How a Nanobody Fits a DUF1311 Protein: A Worked Example in Interface Design

The target is a DUF1311 domain-containing protein from Sphingomonadaceae; the sequence shown may be one domain of it.

Target: MPAVIFIMAIQAAIAGPPQDTTEGCNDKYGTAALSSCYSEHAESWKRRVIAAYPIALDHTKGRQRDALKRAQDAWLKYRAASCEFYELEQGSIHFIWGAYCMLDLTRRRALELEEYVQP

The binder is a nanobody of 116 residues, numbered straight along the chain rather than by an antibody scheme.

Starting design: EVKLVESGGGLVQPGGSLRLSCAASGSILRFFLMGWYRQTPGKQRDLVADIDDGGSTDYGDSVKGRFTISRDNTKNTVYLQMNSLKPEDTAVYYCYGLDGPSKVYWGQGTQVTVSS

Modelled complex:
């Protein structure tokens, strides 16, 4: 492709948050139902983060424990900012991308914490 | 391979109408959302319209009341009826479709030119 076409194709080719799972939401029709499904599943993953984090802390001490606390605080700020970025997209897609971003980032963090504390 | 193919662009006089179509080919079950962006060289892309698989629509402010988006879910096809065209509507119009939560497919674009 010529450089001009490549520039325009890049500008037109935006993508949402990395897709890793659909969480069984593919049977929903309409943006509102889809985003609600992602939000409901995100709440379930949030509960798993809340459960796993204090257990991970109990497996750490000293400087490692302090680093885990800082990592959790940074993760909360990162999730908020990253998902705000997607929520600001034009058109109806922002409802889907915002809700999915929350689901995906929260799920990944829960799995990270749970993986650390498993025998 | 999934491809989106736009058609219906062209040259039209101010006040005229055009109808754009965008059809998906390949193995895709259903787009959650389909729509159109437009872009002129050196400017940001603008939302024109989108429509979800339940039929709910959204429009850019500059096209509300003049453009109508519709879709045929059985064909994974979206249409854009453009009425009362103005020179400001001159742009490359890109179709898109959201497959899954974040995967976006884009068309190659079709030129719309509104000029005397």
């Amino acid at each position: 492709m010529p450089a001009v076409i490549f520039i325009m194709a890049i500008q037109a080719a935006i993508a949402g948050p990395p897709q890793d799972t659909t969480e069984g939401c593919n049977d929903k029709y309409g943006t509102a139902a889809l985003s609600s499904c992602y939000s409901e599943h995100a709440e379930s993953w949030k509960r798993r983060v809340i459960a796993a984090y204090p257990i991970a802390l109990d497996h750490t001490k000293g400087r490692q424990r302090d680093a885990l606390k800082r990592a959790q605080d940074a993760w909360l700020k990162y999730r908020a900012a990253s998902c705000e970025f997607y929520e600001l997209e034009q058109g109806s897609i922002h409802f889907i991308w915002g809700a999915y971003c929350m689901l995906d980032l929260t799920r990944r963090r829960a799995l990270e914490l749970e993986e650390y504390v498993q025998p | 391979e999934v491809k989106l193919v736009e058609s219906g662009g062209g040259l039209v006089q101010p006040g005229g109408s055009l109808r754009l179509s965008c059809a998906a080919s390949g193995s895709i079950l259903r787009f959650f959302l389909m729509g159109w962006y437009r872009q002129t060289p050196g400017k940001q892309r603008d939302l024109v319209a989108d429509i979800d698989d339940g039929g709910s629509t959204d429009y850019g402010d500059s096209v509300k009341g003049r453009f109508t988006i519709s879709r045929d879910n059985t064909k994974n096809t979206v249409y854009l009826q453009m009425n009362s065209l103005k020179p400001e509507d001159t742009a490359v119009y890109y179709c898109y479709g959201l497959d899954g939560p974040s995967k976006v497919y884009w068309g190659q674009g079709t030129q719309v030119t509104v000029s005397s």

All structures and all changes in binding described here are computed by a prediction model; none is measured in the lab.

The modelled site on the target joins a loop, Lys28 to Gly30, to helical residues that include Leu34, Tyr38, Ser92, Ile93, Ile96, Trp97 and Tyr100. The binder meets it with three loops. In CDR1, the Arg30 side chain hydrogen-bonds to the backbone of target Asn26 and Lys28, Phe32 packs against Leu34, and Leu33 lies on Ser92 and Ile93. In CDR2, Asp50 hydrogen-bonds to Ser92, Asp52 to Thr31, and Asp53 to the backbone of Gly30. In CDR3, Leu98 covers Ile93 and Ile96, Pro101 sits against Gln19, Tyr38 and Tyr100, Ser102 hydrogen-bonds to the backbone of Pro17, and Val104 rests on Trp97. Framework residues Tyr37, Arg45 and Leu47 hydrogen-bond to Gln90. Each mutant below is built on the best design so far, the current lead, and compared with it.

The first mutant carries R30Y in CDR1 and D58R in CDR2, and its predicted affinity is much lower, so the starting design remains the current lead. Arg30 had packed on target Tyr29 as well as hydrogen-bonding to the loop, while Asp58 only grazed Gly91 and Ser92. With both replacements the model finds no dependable placement for the binder. Tyr30 lacks the long, charged side chain of Arg, which may matter, but the pair cannot be separated.

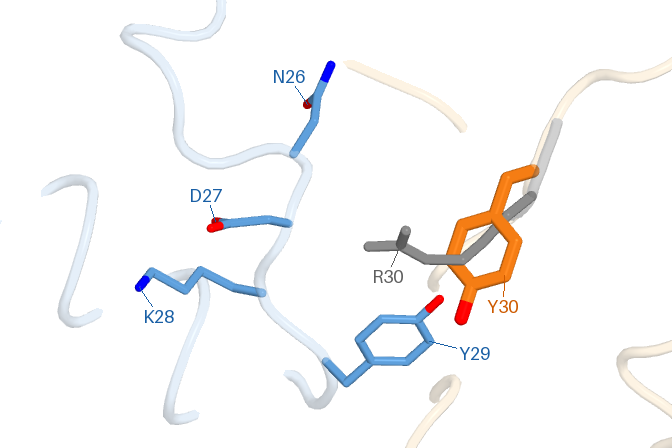
R30Y, laid onto the earlier design's pose, with target residues Asn26, Asp27, Lys28 and Tyr29; the old side chain is gray, the new one orange and the target blue. Dashes in these pictures mark polar contacts in a single prediction; a bond that most other predictions lack is treated as absent in the text.

The next mutant combines P101H and S102F, neighbors in CDR3. Computed binding goes down sharply, and the lead is unchanged. Pro101 had packed on target Gln19, Tyr38 and Tyr100, and its backbone had hydrogen-bonded to Trp97; Ser102 had touched Gly16 and Pro17. No trustworthy pose shows what His101 and Phe102 do instead. One possible reason is that His gives up the rigid ring of Pro.

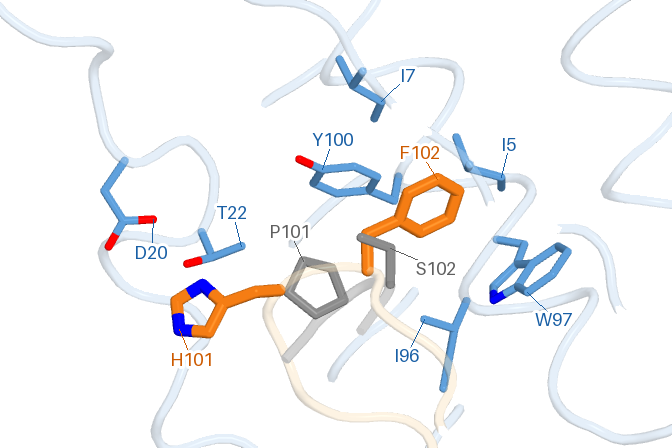
P101H and S102F beside target residues that include Thr22, Ile96, Trp97 and Tyr100.

G54A in CDR2 and G100P in CDR3 are made together. This mutant ranks better and becomes the current lead. Ala54 makes only light contact with target Tyr29 and Gly30, but Pro100 packs on Leu34, where Gly100 had merely brushed Gln19. Phe32 also spreads onto Tyr29, Gly30 and Thr31, while Arg30 loses its hydrogen bonds to Asn26 and Lys28. The likely gain is extra nonpolar contact, though the two replacements are not tested apart.

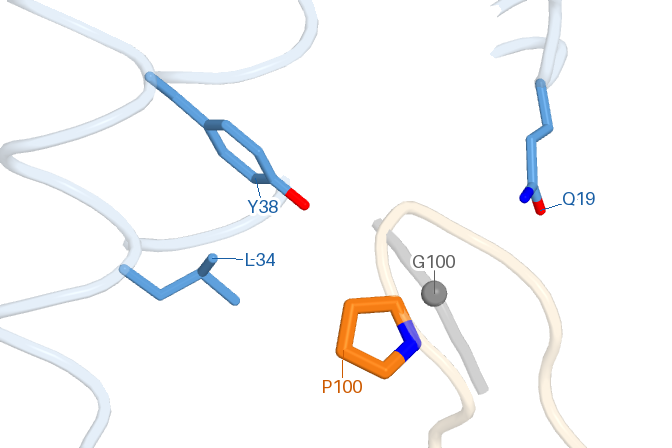
G100P near target residues Gln19, Leu34 and Tyr38.

Next come D50N in CDR2 and P101T in CDR3, and the modelled interaction gets much weaker; the lead stays. Asp50 had hydrogen-bonded to target Ser92 through its side chain, and Pro101 had packed on Gln19, Tyr38 and Tyr100. The mutant yields no reliable pose. Asn can also hydrogen-bond, so the old contacts alone do not explain so large a loss.

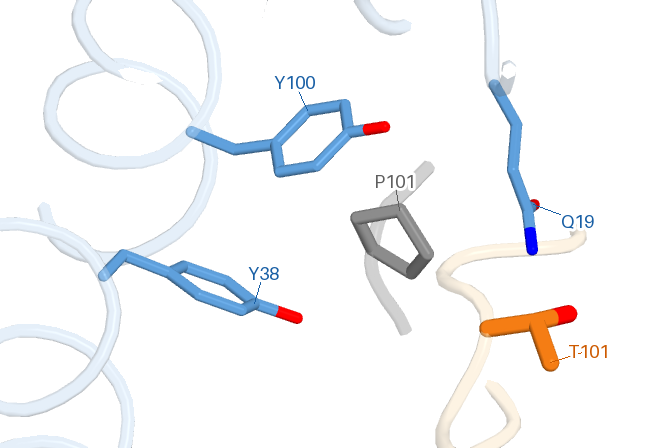
P101T, laid onto the earlier design's pose, with target residues Gln19, Tyr38 and Tyr100.

L33I and D52Q form the next mutant, which ranks worse, so the lead is kept. Ile33 still covers target Ser92 and Ile93 and adds Thr31. Gln52 keeps the hydrogen bonds to Thr31 and packs on it, but no longer packs on Gly30, and Phe32 loses Ile96. The contact list is therefore little poorer. Gln lacks the negative charge of Asp, which is one possible cause.

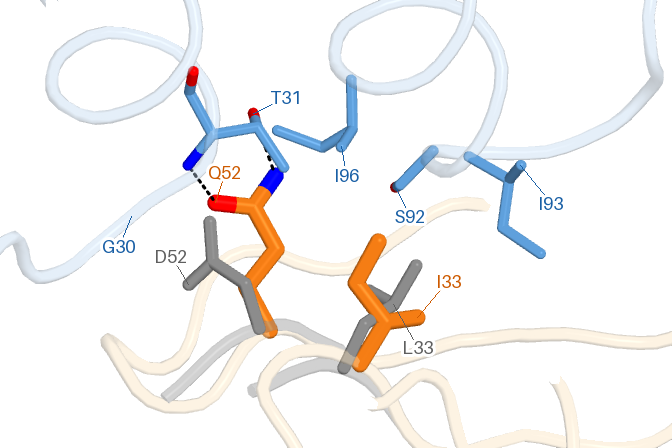
L33I and D52Q with target residues Gly30, Thr31, Ser92, Ile93 and Ile96.

Two CDR3 replacements follow, Y96L and L98F. Predicted affinity is higher, and this mutant is the new current lead. Tyr96 had no steady partner, whereas Leu96 packs on target Ile93. Phe98 covers the same three residues as Leu98 did: Ile93, Ile96 and Trp97. Trp106 loses its contact with Ile14. A larger aromatic ring on this nonpolar patch may help, as may the new Leu96 contact; the mutant does not say which counts more.

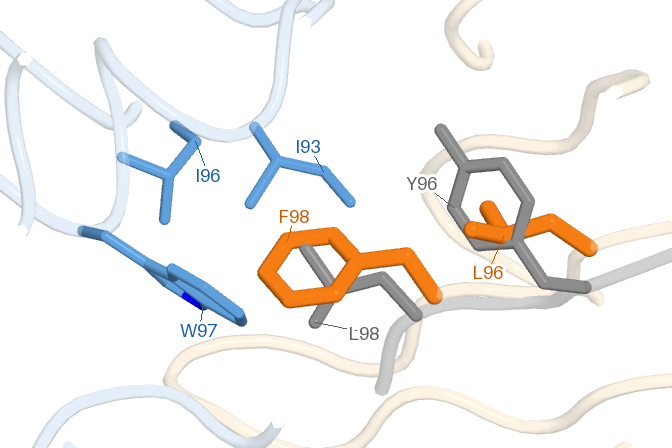
Y96L and L98F over target residues Ile93, Ile96 and Trp97.

L33S and V104T are tried together, and computed binding goes down; the lead holds. Leu33 had packed on target Ser92 and Ile93, but Ser33 only skims Ile93. Val104 had packed on Trp97, and Thr104 makes no more than glancing contact there. Leu96 also comes away from Ile93, and the backbone of Pro101 loses its hydrogen bond to Trp97. Both replacements put a more polar side chain against nonpolar target residues, a plausible reason for the loss.

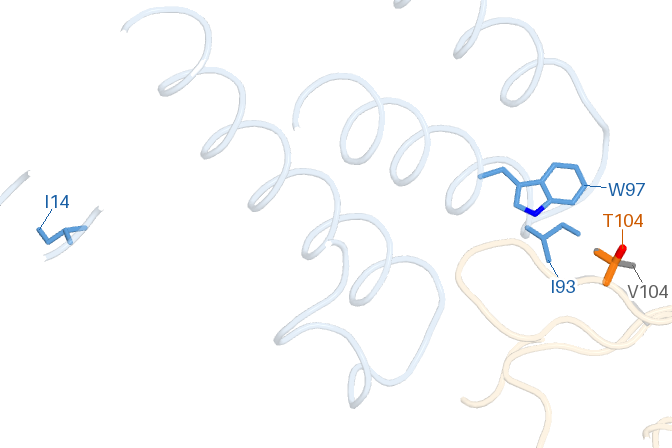
V104T with target residues Ile14, Ile93 and Trp97.

L33S returns, now paired with A54M in CDR2. The mutant ranks worse and is not carried forward. Met54 packs on target Tyr29 and Gly30, more firmly than Ala54 did, yet Ser33 again has only a slight touch on Ile93. Phe32 loses Ile96, Asp50 loses its packing on Ser92, and Asp52 loses Gly30. The small, polar Ser may leave a gap that Met54 does not make good, although its own effect remains unknown.

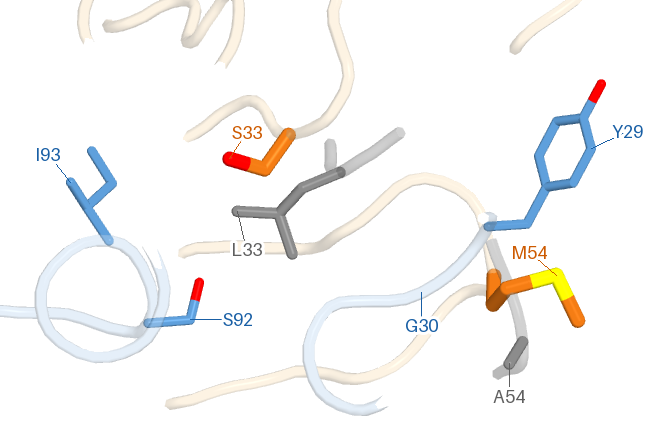
L33S and A54M with target residues Tyr29, Gly30, Ser92 and Ile93.

The next mutant has four replacements: F32Y, L33M, D53Y and S102G. Its predicted affinity is much lower, and the lead stands. Tyr32 keeps target Leu34 and Ile96 and gains side-chain hydrogen bonds to the backbone of Lys28, Tyr29 and Gly30. Met33 keeps Ser92 and Ile93. Against that, Tyr53 loses the hydrogen bond to Gly30, and Gly102, having no side chain, loses the one to Pro17. These losses may contribute, but the contacts do not account for the size of the drop.

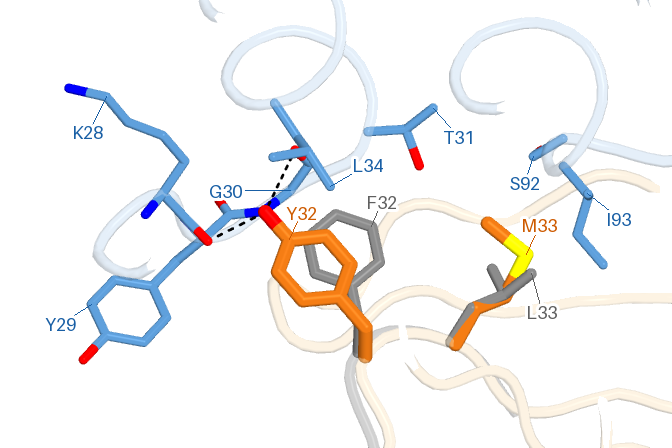
F32Y and L33M near target residues Lys28, Tyr29, Gly30, Thr31, Leu34, Ser92 and Ile93.

F32M and D50W come next, and the modelled interaction gets far weaker; nothing is carried forward. Phe32 had packed on target Gly30, Thr31, Leu34 and Ile96, and Asp50 had hydrogen-bonded to Ser92. The model cannot place the mutant with any confidence. Met is nonpolar but has no aromatic ring, and that may cost something at position 32; the part played by Trp50 is not isolated.

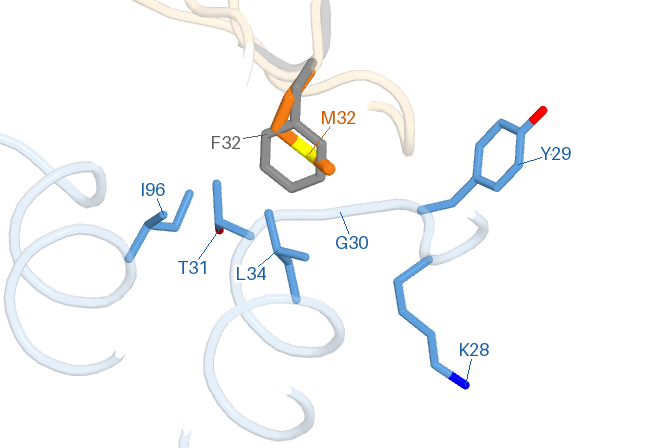
F32M with target residues that include Tyr29, Gly30, Thr31, Leu34 and Ile96.

In CDR3, F98Y is joined to S102P. This mutant ranks much worse, and the lead is retained. Tyr98 keeps all of Phe98's packing on target Ile93, Ile96 and Trp97 and adds a hydrogen bond to Gln19. Pro102, however, loses the side-chain hydrogen bond to Pro17 and only brushes Gln19. Leu96 leaves Ile93, and Pro101 leaves Tyr38. A likely factor is that Pro102 offers little in place of what Ser102 supplied.

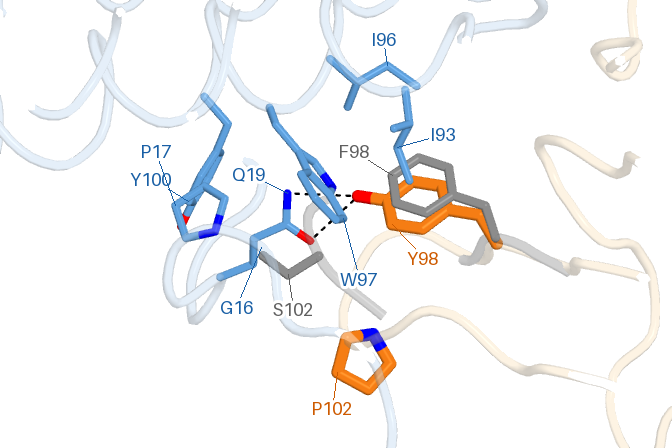
F98Y and S102P with target residues that include Pro17, Gln19, Ile93, Ile96 and Trp97.

The next mutant changes four positions: L33F, D50L, D53L and S102M. Computed binding goes up, and it becomes the current lead. Phe33 reaches target Thr31, Ser92, Ile93 and Ile96. Leu50 gives up the hydrogen bonds to Ser92 and packs on Gly91 and Ile93, while Asp58 now hydrogen-bonds to Ser92. Leu53 packs on Tyr29, and its backbone hydrogen-bonds to that residue's backbone. Met102 packs on Tyr86, Trp97 and Tyr100. The gain probably reflects larger nonpolar side chains on a largely nonpolar surface, but it belongs to the set, not to any one member.

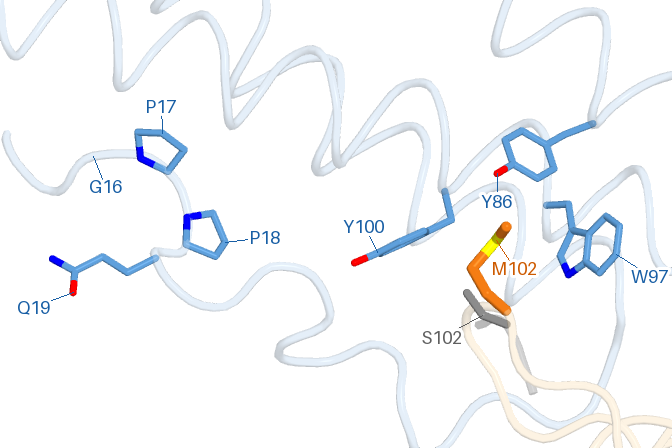
S102M with target residues that include Pro17, Tyr86, Trp97 and Tyr100.

D52W in CDR2 and P101R in CDR3 are paired, and predicted affinity falls steeply; the lead is unchanged. In the lead, Asp52 hydrogen-bonds to target Thr31, and Pro101 packs on Thr22, Tyr38 and Tyr100. No settled pose emerges for the mutant. Trp is far bulkier than Asp and has no acid group, so it is a poor stand-in for those hydrogen bonds. Arg101 may do harm as well.

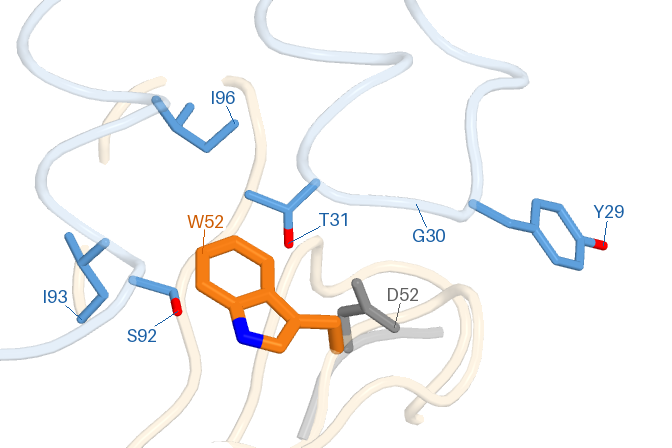
D52W, laid onto the earlier design's pose, with target residues that include Gly30, Thr31, Ser92 and Ile93.

R30V, F32E, F33Y and L50F are introduced together. The mutant ranks far worse and is set aside. Here the model moves the binder to a different place: Val30 has no steady partner, Glu32 just reaches target Lys46, Tyr33 packs on Ile50, and Phe50 packs on Arg47, Ile50 and Ala51. The original contacts of all four positions are gone. Glu32 puts a negative charge where Phe had packed, a plausible reason for leaving the site, though four changes at once prevent a firm assignment.

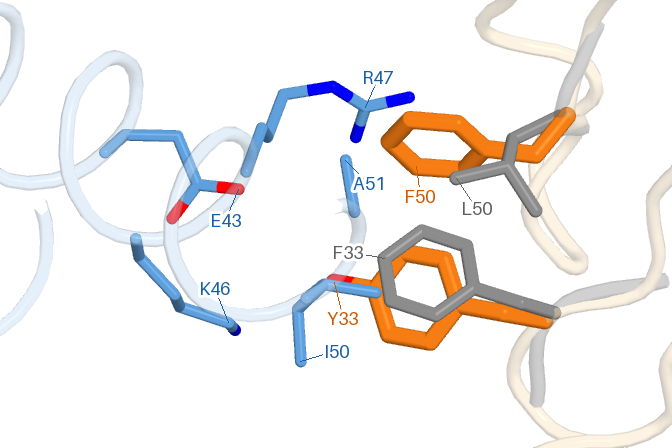
F33Y and L50F with target residues Glu43, Lys46, Arg47, Ile50 and Ala51, the old binder being laid onto the new pose.

D52Q is tried again, this time with L96M. Computed binding drops by a large margin, and the lead stays in place. Asp52 had hydrogen-bonded to target Thr31, and Leu96 had packed on Ile93. The binder's position is now too uncertain to say what replaces these contacts. Leu and Met are both nonpolar, so the missing charge at position 52 is again a possible cause, not a proven one.

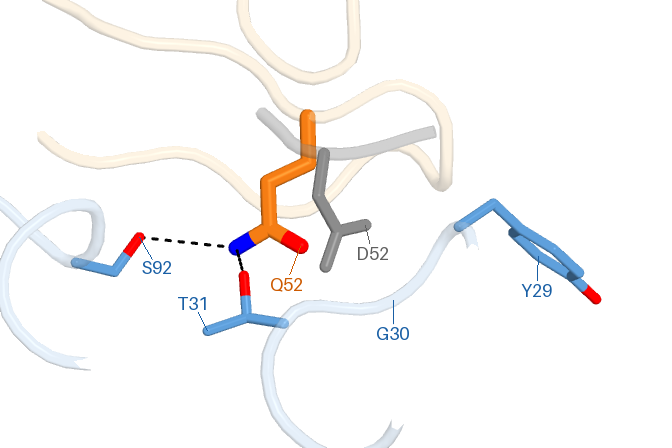
D52Q with target residues Tyr29, Gly30, Thr31 and Ser92.

L53A and D58E, both in CDR2, make the next mutant. The modelled interaction is much weaker, and the lead is kept. Ala53 still packs on target Tyr29 but loses the backbone hydrogen bond to it. Glu58 keeps the hydrogen bonds to Ser92 and even packs on Gly91 and Ser92. Elsewhere, Arg30 loses its hydrogen bond to Tyr29, and Phe33 loses Ile96. Ala's smaller side chain may play a part, but these modest changes do not explain so large a fall.

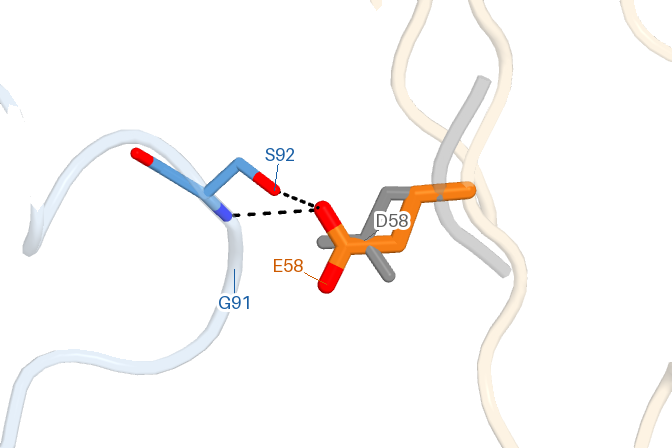
D58E with target residues Gly91 and Ser92.

F32D and D58G are combined next, and the mutant ranks much worse, leaving the lead as it was. Phe32 packs on target Tyr29, Gly30, Thr31 and Leu34 in the lead, and Asp58 hydrogen-bonds to Ser92. The model gives no firm pose for the pair. Asp32 would bring charge to a place held by an aromatic ring, and Gly58 has no side chain to bond with Ser92; either could hurt.

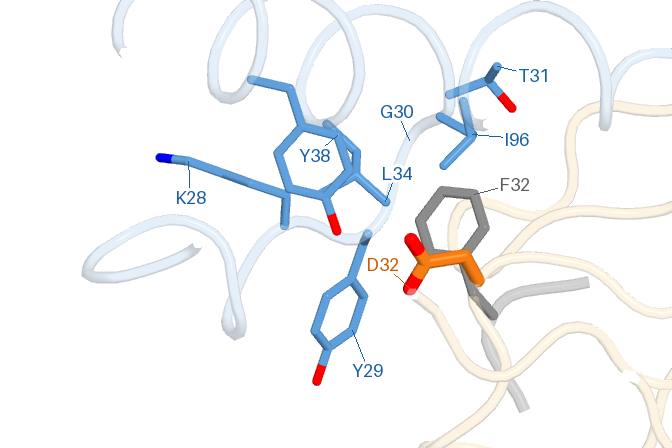
F32D, laid onto the earlier design's pose, with target residues that include Tyr29, Gly30, Thr31 and Leu34.

Four replacements follow: F33P, D58S, L96G and M102R. Predicted affinity is far lower, and the lead does not change. The lead uses Phe33 and Leu96 on target Ile93, Asp58 on Ser92, and Met102 on Tyr86, Trp97 and Tyr100. With all four altered, the binder has no well-defined placement. The loss of three nonpolar side chains is a reasonable explanation, but their shares cannot be divided.

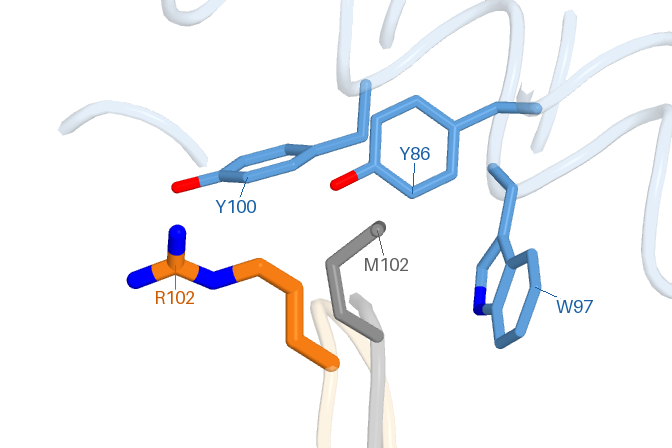
M102R, laid onto the earlier design's pose, with target residues Tyr86, Trp97 and Tyr100.

D58E appears once more, now beside P101G. Computed binding is much lower, and the current lead remains. Asp58 hydrogen-bonds to target Ser92, and Pro101 packs on Thr22, Tyr38 and Tyr100. The model cannot settle on a pose. Gly101 has neither a side chain to pack nor the stiffness of Pro, which may be the reason, but Glu58 has also accompanied a loss before.

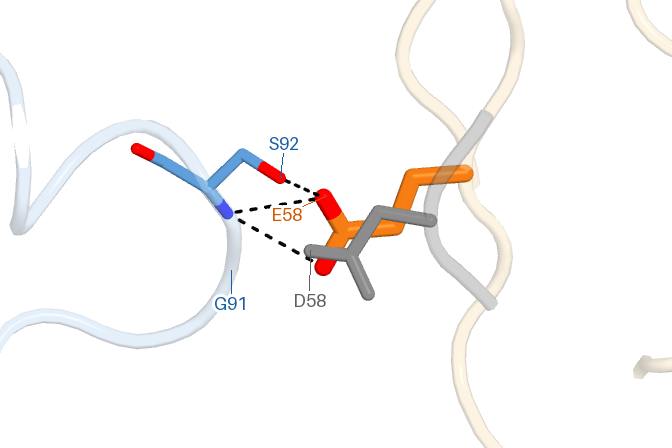
D58E with target residues Gly91 and Ser92.

The best design overall is therefore the mutant that brought in L33F, D50L, D53L and S102M on top of G54A, G100P, Y96L and L98F. It ranks far better than the starting design, and its modelled interface is confident.

Final design: EVKLVESGGGLVQPGGSLRLSCAASGSILRFFFMGWYRQTPGKQRDLVALIDLAGSTDYGDSVKGRFTISRDNTKNTVYLQMNSLKPEDTAVYYCLGFDPPMKVYWGQGTQVTVSS

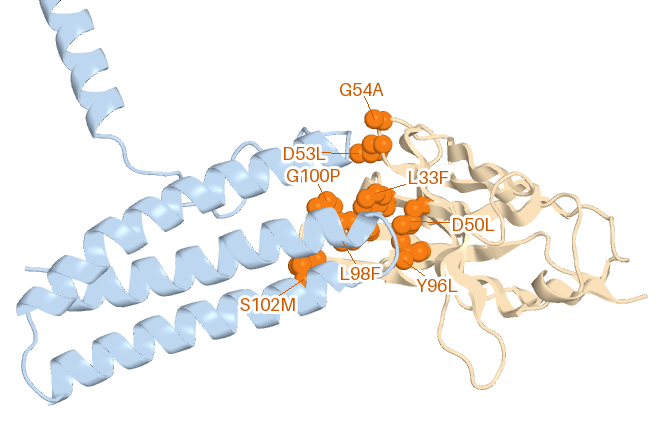
The whole final complex, with the target pale blue, the binder pale orange and the side chains that differ from the start shown as orange spheres.

What does this target want from a binder? The predictions favor a nonpolar center. Target Ile93, Ile96 and Trp97 are met by Phe33, Leu50, Leu96 and Phe98, with Met102 extending the contact to Tyr86 and Tyr100. At position 33, Phe is in the best design, while Ser is in two weaker mutants. At position 102, Met appears in the best design, and Phe, Gly, Pro and Arg all appear in losing ones, so size alone is not the rule.

Around that center, a few positions seem to need a particular residue. Phe32 lies against the Tyr29 to Leu34 stretch, and mutants with Tyr, Met, Glu or Asp there all rank much worse. Pro101 sits by Thr22, Tyr38 and Tyr100, and His, Thr, Arg and Gly all come with large losses. Asp52 serves Thr31, and neither Gln nor Trp is found in a better design. Asp58 serves Ser92 in the final design; Arg, Glu, Gly and Ser all accompany losses, even though Glu can keep the same hydrogen bonds. Arg30 touches Tyr29, and the mutants with Tyr or Val there also lose.

The predictions advise against placing charge at positions 32 or 102, small polar residues at 33, or substitutes for Pro101. They also show that a hydrogen bond can be given up when good packing replaces it, as at position 50, and that gaining one does not guarantee a better design, as with Tyr32 and Tyr98. Since every mutant here changes at least two residues, each of these lessons is a leaning drawn from combinations, best checked by testing the replacements one at a time.